Shaping a nanobody against a bacterial DUF5615 protein

A phenylalanine sits on a strand of this bacterial DUF5615 domain-containing protein, near a helix that carries a methionine. Together they mark the site addressed here by a nanobody of 126 residues. Every structure and outcome below is computed by a prediction model, and none is measured in the laboratory.

The target sequence is: MKLLFDQNLSFKLVQRLTVSFPGSKHIRDFALVREMDESIWVFAAKNGFTIVSKDSDFVHLSMVQGHPPKVVHVRFGNCSTNTILDRMIAHEHAIKEFISDSDESFLVLE

The starting nanobody is: QVQLVESGGGLVQAGGSLRLSCAASGRTSSILATGWFRQAQGKEREFVATIFFLYDYIYYTNSVKGRFTISRDDATNTVYLQMNSLKPEDTAIYYCAANASRAFGREDSLSSYNYWGQGTQVTVSS

Modelled complex:
């Protein structure tokens, strides 16, 4: 269950989530930071990533196209990377269950 | 636990209007989206419209675009379907449906919604 973090989330999240979500990357790791959302979408689908994002543009794609890829929309508000990390860890089971055991296309965390 | 109660159905002449209401009660803060589906006699239940609460996204099936408007009133936990320029082919039982989980599939899929109302009959005479 590997995550792909978009530009609006700190790449430091990847390093700190390695035990919980092995194989996770940031879009900077693939030179995708300046790419359009559709390009990131296709890349994530092709490479077995779940997209994690703070903005709603991937949710709109998910509603229209379904999965793959699955999308996790982070709605924690304006908070530190440490707070985002703590909440991602607190939702670890729910995220993994969503990725592996459901037919849903996106998950909202808040 | 979420409960949904539809109202506003009835008999109307072609070209007329009706406003359906879907009042939600229970754990309404957990609702992500509320939508309307309809089922004509002898047909499968089909998607009409959905509104997402967190995103203010609204989706319509093509046959109702420009005639139907979905809206919500957060103060009363009520979602409305304003149906204008009604046609005999709009005759159906209209069901309110809600997703009250934090995971969602497609807006037009029955499986995306885990709570359902009892339905309200809309009959459009020619």
């Amino acid at each position: 269950m590997k995550l792909l973090f978009d530009q609006n989330l700190s790449f430091k999240l990847v390093q700190r989530l390695t035990v919980s979500f092995p194989g996770s990357k940031h879009i900077r790791d693939f030179a995708l930071v300046r790419e359009m959302d559709e390009s990131i979408w296709v890349f994530a689908a092709k490479n077995g990533f779940t997209i994690v994002s703070k903005d709603s543009d991937f949710v709109h794609l998910s509603m229209v196209q379904g999965h793959p890829p699955k999308v996790v929309h982070v709605r924690f508000g304006n908070c530190s990377t440490n707070t985002i990390l703590d909440r991602m860890i607190a939702h670890e089971h729910a995220i993994k269950e969503f990725i592996s055991d459901s037919d849903e296309s996106f998950l909202v965390l808040e | 636990q979420v409960q949904l109660v539809e109202s506003g159905g009835g008999l109307v002449q072609a070209g007329g209007s009706l406003r359906l209401s879907c009042a939600a009660s229970g754990r309404t803060s957990s609702i992500l989206a509320t939508g309307w589906f309809r089922q004509a006699q002898g047909k499968e239940r089909e998607f009409v419209a959905t509104i997402f609460f967190l995103y203010d996204y609204i989706y319509y099936t093509n046959s109702v675009k420009g005639r139907f408007t979905i809206s919500r009133d957060d103060a009363t936990n009520t979602v409305y379907l304003q149906m204008n320029s009604l046609k005999p082919e709009d005759t159906a039982i209209y069901y309110c449906a809600a997703n009250a989980s934090r995971a969602f599939g497609r807006e037009d899929s029955l499986s995306s919604y885990n709570y359902w109302g009892q339905g309200t009959q809309v009959t459009v005479s020619s």

Residues are numbered sequentially along each chain, without an antibody numbering scheme. Each trial makes one or two replacements in the incumbent, the best nanobody so far, and is judged against it.

Trial 1. Problem: Binder Leu54, in the CDR2 loop, rests against target Arg75. What does p.Leu54Ile do? Solution: The modelled interface improves, and the replacement is kept. Ile54 still meets Arg75, while binder Tyr55 reaches target Phe106, although binder Tyr57 and Tyr59 each lose a hydrogen bond. Branching closer to the backbone may settle the loop differently against the strands.

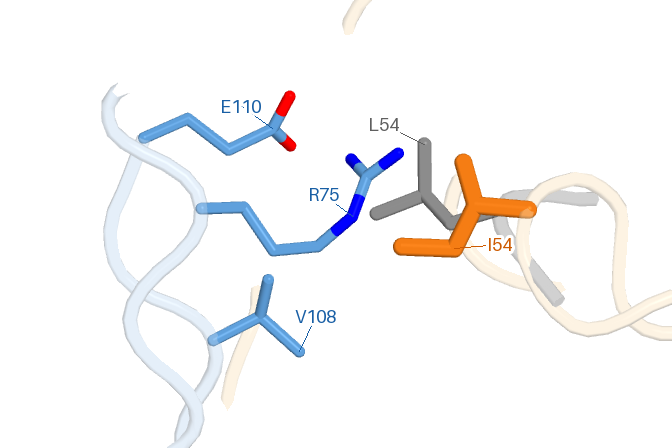
p.Leu54Ile beside target Arg75, Val108 and Glu110, with the old side chain gray, the new one orange and target residues blue. These views use one predicted model apiece and draw its polar contacts as dashes; some don't hold up in repeat predictions, and the text doesn't count them.

Trial 2. Problem: Binder Phe52, also in CDR2, leans on target Met63. How does the larger ring of p.Phe52Trp fare? Solution: This is a far poorer predicted binder, and the incumbent stays. The model cannot place the nanobody with confidence, so there are no contacts to interpret. Tryptophan may simply be too bulky here.

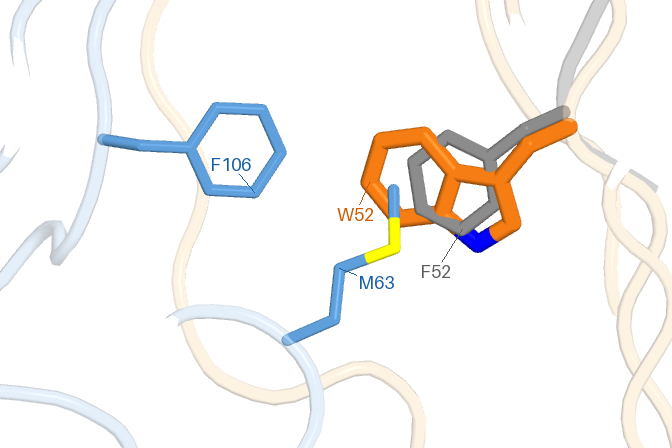
p.Phe52Trp near target Met63 and Phe106.

Trial 3. Problem: Binder Phe104, in CDR3, lies against target Phe106 and pairs backbones with target Ser105 and Phe106. What follows from p.Phe104Met? Solution: The result is a better predicted binder and the new incumbent. Met104 keeps those contacts and adds a hydrogen bond to Ser105, while binder Tyr59 regains target His60. A flexible chain probably fits around the target's ring more easily than a second ring does.

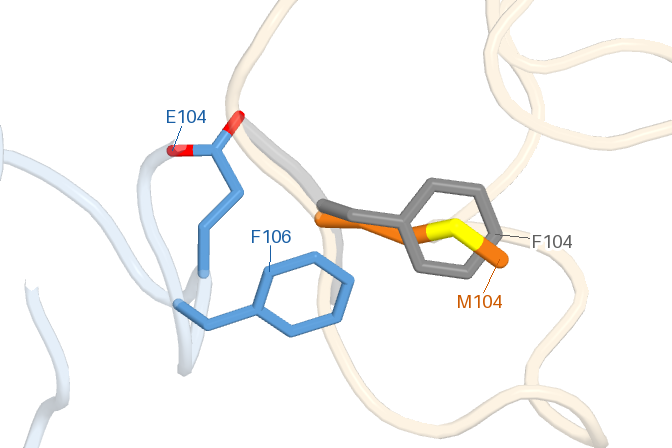
p.Phe104Met with target Glu104 and Phe106.

Trial 4. Problem: In CDR3, binder Ala103 touches target Glu104 and Leu107, and binder Glu107 shares a backbone hydrogen bond with target Met63. What comes of p.Ala103Tyr with p.Glu107Tyr? Solution: The modelled interface holds level, and neither is kept. Tyr103 reaches target Phe98 and Tyr107 covers target Met63 and Val64, but binder Arg102 loses its salt bridge to target Glu110. Gains and losses may cancel.

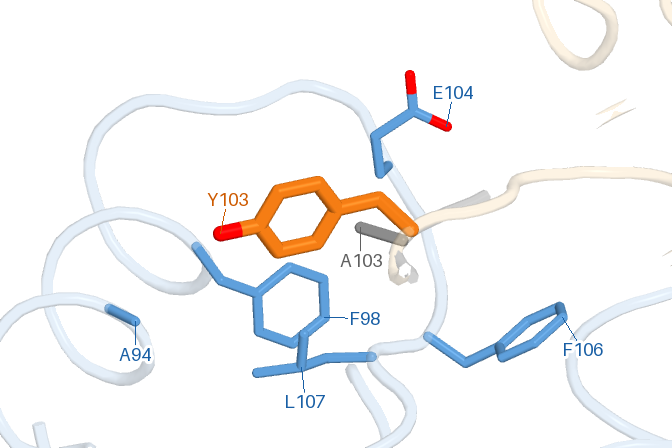
p.Ala103Tyr among target Ala94, Phe98, Glu104, Phe106 and Leu107.

Trial 5. Problem: Binder Phe52 contacts target Met63, while binder Gly105 in CDR3 only grazes the target. How do p.Phe52Val and p.Gly105Gln work together? Solution: Predicted binding is about unchanged, so the incumbent remains. Gln105 hydrogen-bonds to target Asp103 and Glu104, but Val52 scarcely reaches Met63, and binder Tyr55 and Tyr57 lose it too. New polar contacts perhaps offset the thinner nonpolar cover.

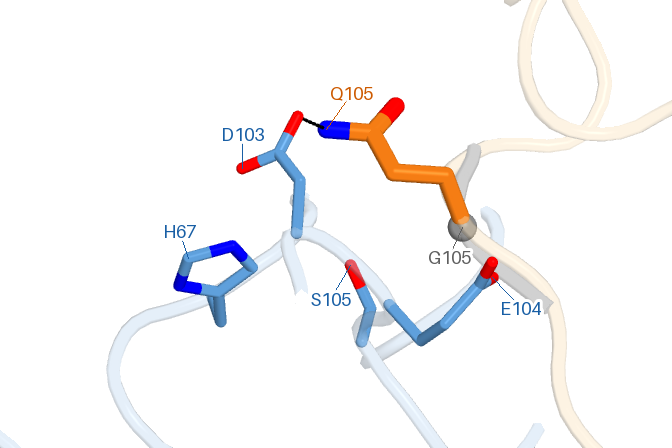
p.Gly105Gln with target His67, Asp103, Glu104 and Ser105.

Trial 6. Problem: Binder Leu32, in CDR1, touches target Phe106. Binder Tyr55 sits against target Ser56, Val59, Met63 and His73, hydrogen-bonding to the last. What happens with p.Leu32Ile and p.Tyr55Phe? Solution: The modelled interface deteriorates, and both are dropped. Ile32 still meets Phe106, but Phe55 loses Met63 and has no hydroxyl for His73. That missing bond is a plausible cost, though this pair cannot separate the two effects.

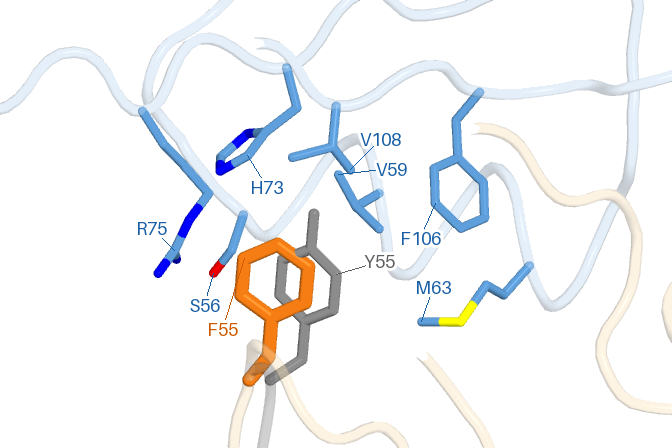
p.Tyr55Phe amid target Ser56, Val59, Met63, His73, Arg75, Phe106 and Val108.

Trial 7. Problem: Binder Glu107 holds target Met63 through a backbone hydrogen bond. What is the effect of p.Glu107Pro? Solution: Predicted binding improves, and proline is carried forward. Lacking an amide hydrogen, Pro107 gives up the bond and presses against Met63 instead, while binder Ile54 and Tyr55 gain target Val108. A nonpolar side chain probably suits the methionine better than a charged one.

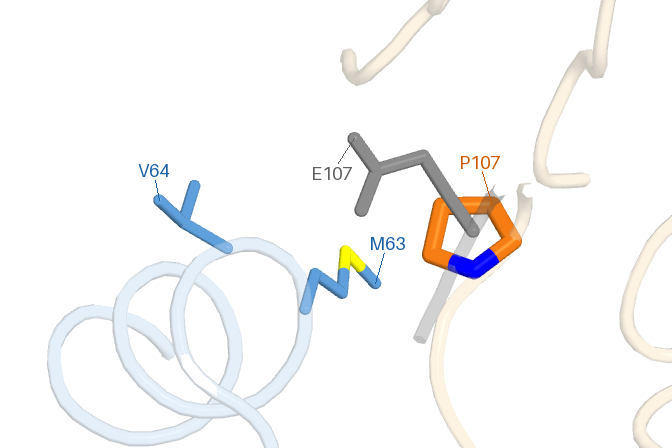
p.Glu107Pro beside target Met63 and Val64.

Trial 8. Problem: Binder Phe52 touches target Met63. Binder Arg102, in CDR3, lies on target Val108, pairs backbones with it and forms a salt bridge with target Glu110. Where do p.Phe52Ile and p.Arg102Lys lead? Solution: Together they make a better predicted binder, which becomes the incumbent. Ile52 keeps Met63, Lys102 keeps the backbone bond and salt bridge, and binder Tyr57 gains contacts with target Ser56 and Val59. Slimmer side chains may let the loops settle, but neither replacement can be credited alone.

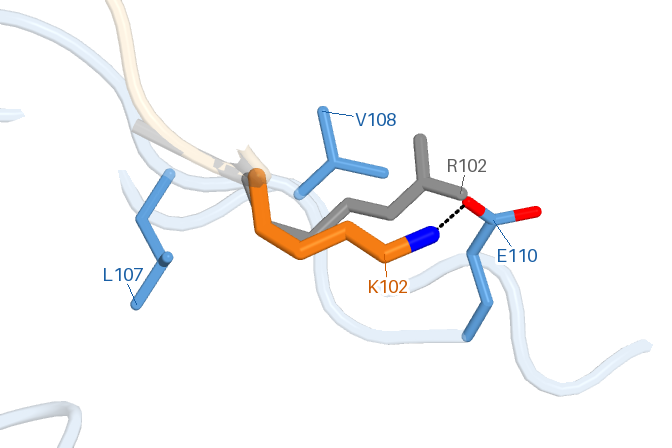
p.Arg102Lys with target Leu107, Val108 and Glu110.

Trial 9. Problem: Binder Thr34, in CDR1, has no consistent contact with the target. Does p.Thr34Val matter? Solution: The modelled interface is much the same, and threonine stays. Val34 also remains out of reach, so exchanging a hydroxyl for a methyl probably goes unfelt by the target.

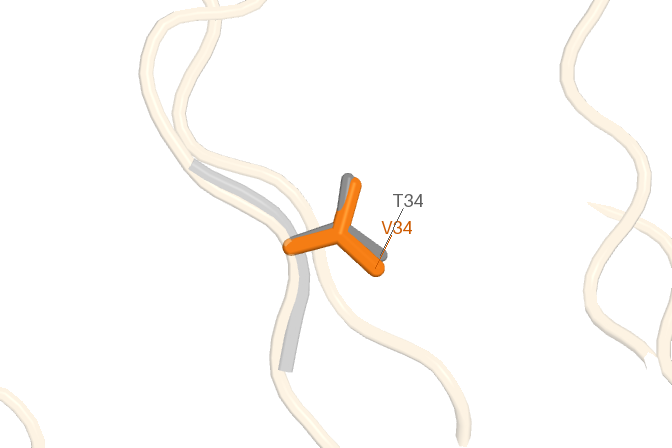
p.Thr34Val, with no target residue close enough to draw.

Trial 10. Problem: Binder Ala100, in CDR3, likewise makes no lasting target contact. What about p.Ala100Val? Solution: Predicted binding hardly moves, and the incumbent stands. Val100 stays clear of the target, and although binder Met104 picks up target Met63, the extra bulk seems merely tolerated.

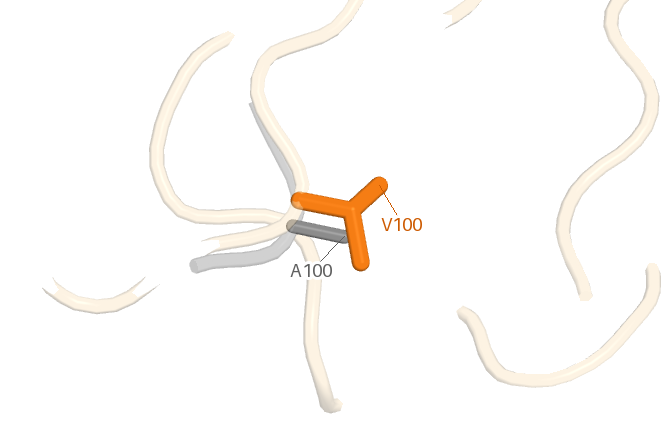
p.Ala100Val, with no target residue near enough to show.

Trial 11. Problem: Binder Tyr57, in CDR2, hydrogen-bonds to the side chain and backbone of target Ser56 and touches target Val59 and His60. How does p.Tyr57Leu compare? Solution: It is a poorer predicted binder and is set aside. Leu57 contacts His60 and target Met63 but cannot make the Ser56 bonds, and binder Tyr59 loses His60. This end of the helix appears to need a polar tip as well as nonpolar surface.

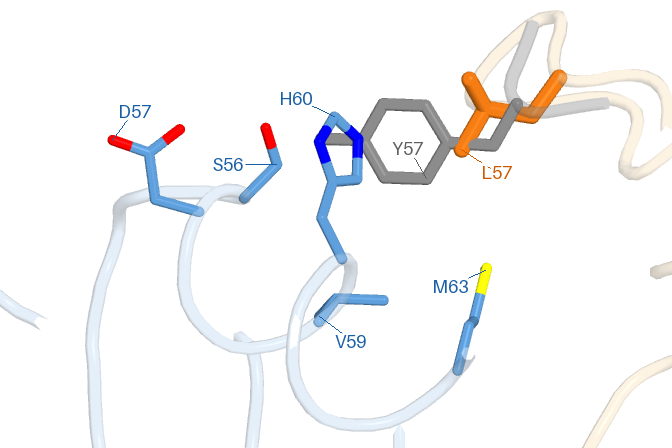
p.Tyr57Leu along target Ser56, Asp57, Val59, His60 and Met63.

Trial 12. Problem: Binder Pro107 rests on target Met63. What does p.Pro107Met change? Solution: The modelled interface is neither better nor worse, so proline remains. Met107 touches Met63 and restores the backbone bond, while binder Arg106 loses its hydrogen bond to target Gln65. The tie suggests that nonpolar contact matters more here than proline's rigidity, though tyrosine brought no net gain when paired with another replacement in trial 4.

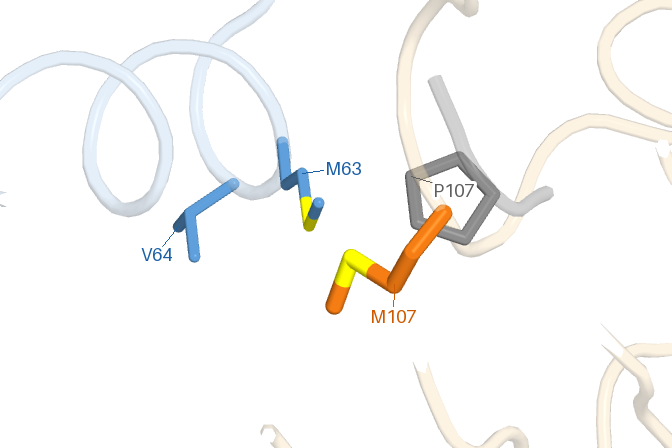
p.Pro107Met beside target Met63 and Val64.

Trial 13. Problem: Binder Met104 touches target Phe106 and pairs backbones with it and target Ser105. What does p.Met104Phe do in the current setting? Solution: The modelled interface deteriorates sharply, and methionine stays. Phe104 makes the same contacts, but binder Tyr57 loses target Val59 and binder Arg106 loses its bond to target Gln65. As trial 3 suggests, the rigid ring may fit less well, although the contacts hardly explain so large a drop.

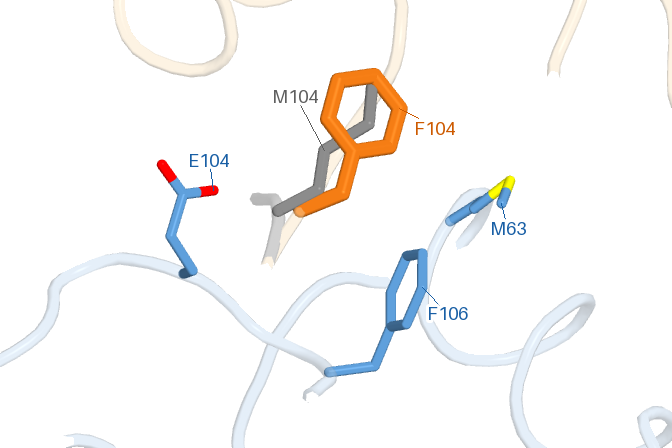
p.Met104Phe with target Met63, Glu104 and Phe106.

Trial 14. Problem: Binder Leu32 lies against target Phe106. How is the polar replacement p.Leu32Gln received? Solution: Predicted binding falls a long way, and the incumbent holds. Gln32 only brushes Phe106 and target Val108, and binder Tyr55 loses Phe106 as well. An amide is probably a poor partner for this nonpolar patch.

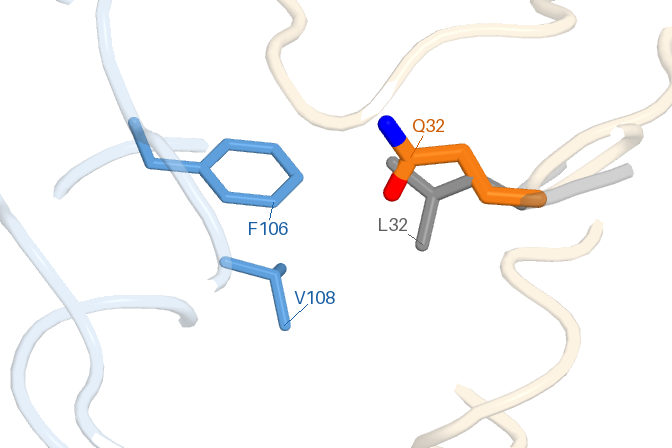
p.Leu32Gln near target Phe106 and Val108.

Trial 15. Problem: Binder Leu32 again starts on target Phe106. What does its isomer do alone, in p.Leu32Ile? Solution: The design is a much poorer predicted binder, so leucine is retained. Ile32 has no stable target contact, binder Tyr55 loses Phe106, and binder Ile54 loses target Arg75. Being nonpolar is apparently not enough, and leucine's shape seems to count. This replacement may also have contributed to the decline in trial 6.

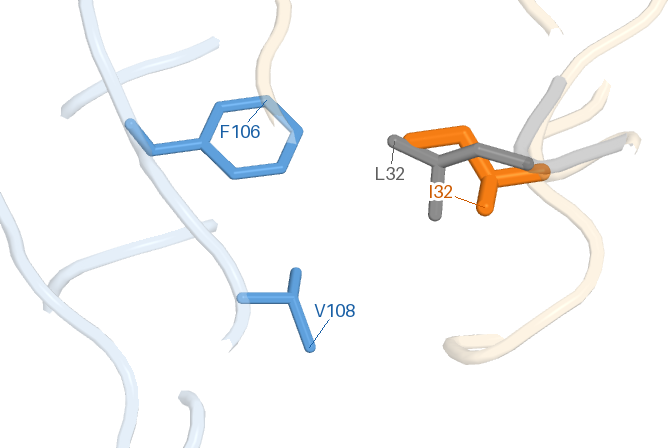
p.Leu32Ile near target Phe106 and Val108.

Trial 16. Problem: Binder Arg106, in CDR3, hydrogen-bonds to the backbone of target Val64 and Gln65 and touches target Gly66. What results from p.Arg106Phe? Solution: The modelled interface deteriorates, and arginine stays. Phe106 of the binder lies on Gln65 and Gly66 without either bond, and binder Tyr57 loses its bonds to target Ser56. Carbonyls at the end of a helix welcome positively charged donors, which likely explains why a ring serves less well.

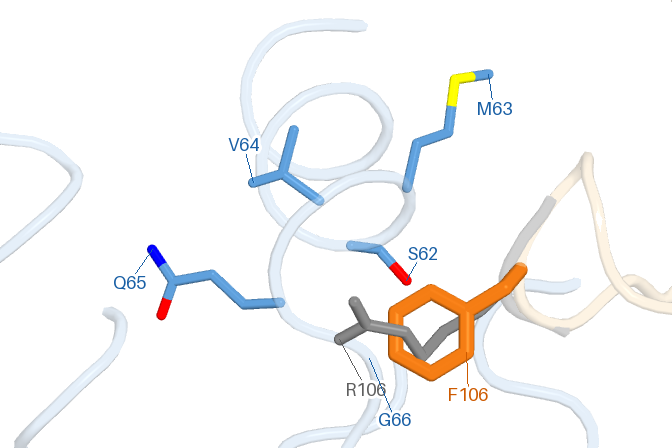
p.Arg106Phe by target Ser62, Met63, Val64, Gln65 and Gly66.

Trial 17. Problem: Binder Ile54 touches target Arg75 and Val108. What is the outcome of p.Ile54Tyr? Solution: A far poorer predicted binder emerges and is discarded. Tyr54 keeps both contacts and even adds a hydrogen bond to target Glu110, so the contacts do not explain the loss. The large ring may strain a spot suited to a compact side chain.

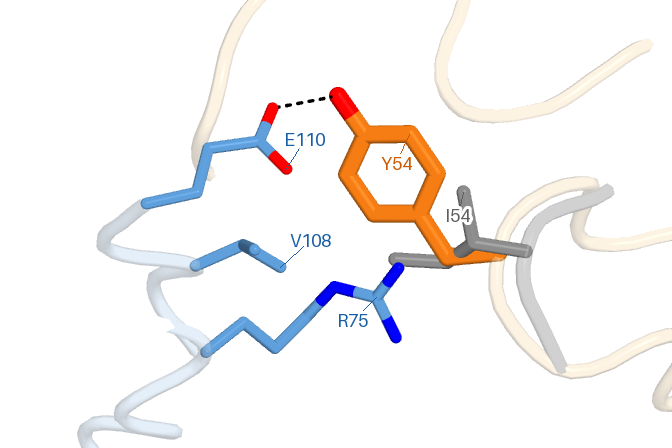
p.Ile54Tyr with target Arg75, Val108 and Glu110.

Trial 18. Problem: Binder Leu32 meets target Phe106, and binder Ile54 meets target Arg75 and Val108. What if they trade identities, through p.Leu32Ile and p.Ile54Leu? Solution: The modelled interface deteriorates greatly, leaving the incumbent in place. Both new residues keep those partners, and only the bond from binder Arg106 to target Gln65 disappears. The contacts reveal little, but the result agrees with trials 1 and 15, where each position prefers the other isomer.

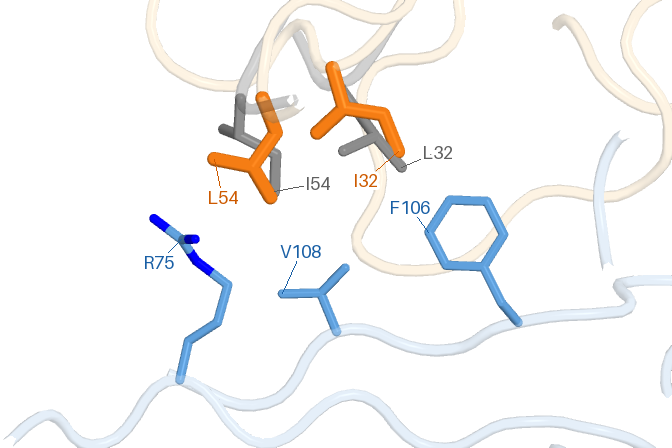
p.Ile54Leu and p.Leu32Ile with target Arg75, Phe106 and Val108.

Trial 19. Problem: Binder Tyr55 touches target Ser56, Val59, His73 and Phe106, and hydrogen-bonds to His73. How does p.Tyr55Trp perform? Solution: Predicted binding is far weaker, and tyrosine is kept. Trp55 loses Phe106 and the His73 bond, while binder Tyr57 loses Val59 and its bond to the Ser56 backbone. Both this and the phenylalanine of trial 6 lack the hydroxyl, which suggests that it matters, and the wider ring may also displace its neighbor.

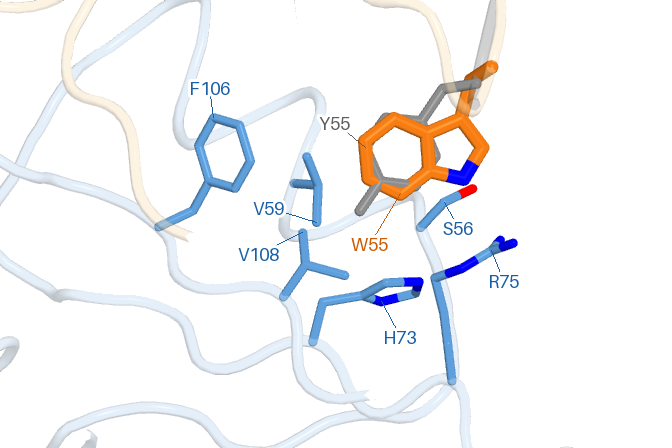
p.Tyr55Trp amid target Ser56, Val59, His73, Arg75, Phe106 and Val108.

The best design overall is the incumbent from trial 8, carrying p.Phe52Ile, p.Leu54Ile, p.Arg102Lys, p.Phe104Met and p.Glu107Pro. It is a far better predicted binder than the starting nanobody, and its interface is modelled with confidence.

Its sequence is: QVQLVESGGGLVQAGGSLRLSCAASGRTSSILATGWFRQAQGKEREFVATIIFIYDYIYYTNSVKGRFTISRDDATNTVYLQMNSLKPEDTAIYYCAANASKAMGRPDSLSSYNYWGQGTQVTVSS

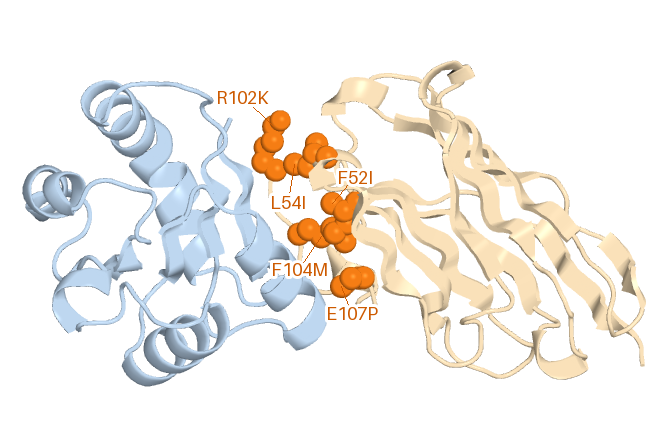
The whole final complex, with the target pale blue, the binder pale orange and the side chains that differ from the start as orange spheres.

What does this target want? Around its Phe106 and Val108, the predictions favor nonpolar side chains of particular shapes: binder Leu32, Ile54 and a flexible Met104. Against target Met63, they favor a medium-sized nonpolar residue such as binder Ile52, with proline or methionine at binder position 107.

The predictions also favor keeping the polar anchors. Binder Tyr55, Tyr57 and Tyr59 hydrogen-bond to target His73, Ser56 and His60, respectively, although Tyr59 is never varied. Binder Arg106 caps the target helix, a positive residue at binder position 102 meets target Glu110, and the CDR3 backbone pairs with the target strand.

They disfavor tryptophan at binder positions 52 and 55, tyrosine at 54, phenylalanine at 104, glutamine or isoleucine at 32, and side chains unable to hydrogen-bond at 57 and 106. Valine at binder position 34 or 100, away from the target, makes little predicted difference. Across this site, the modelled interface seems to reward fit more than added bulk or extra contacts.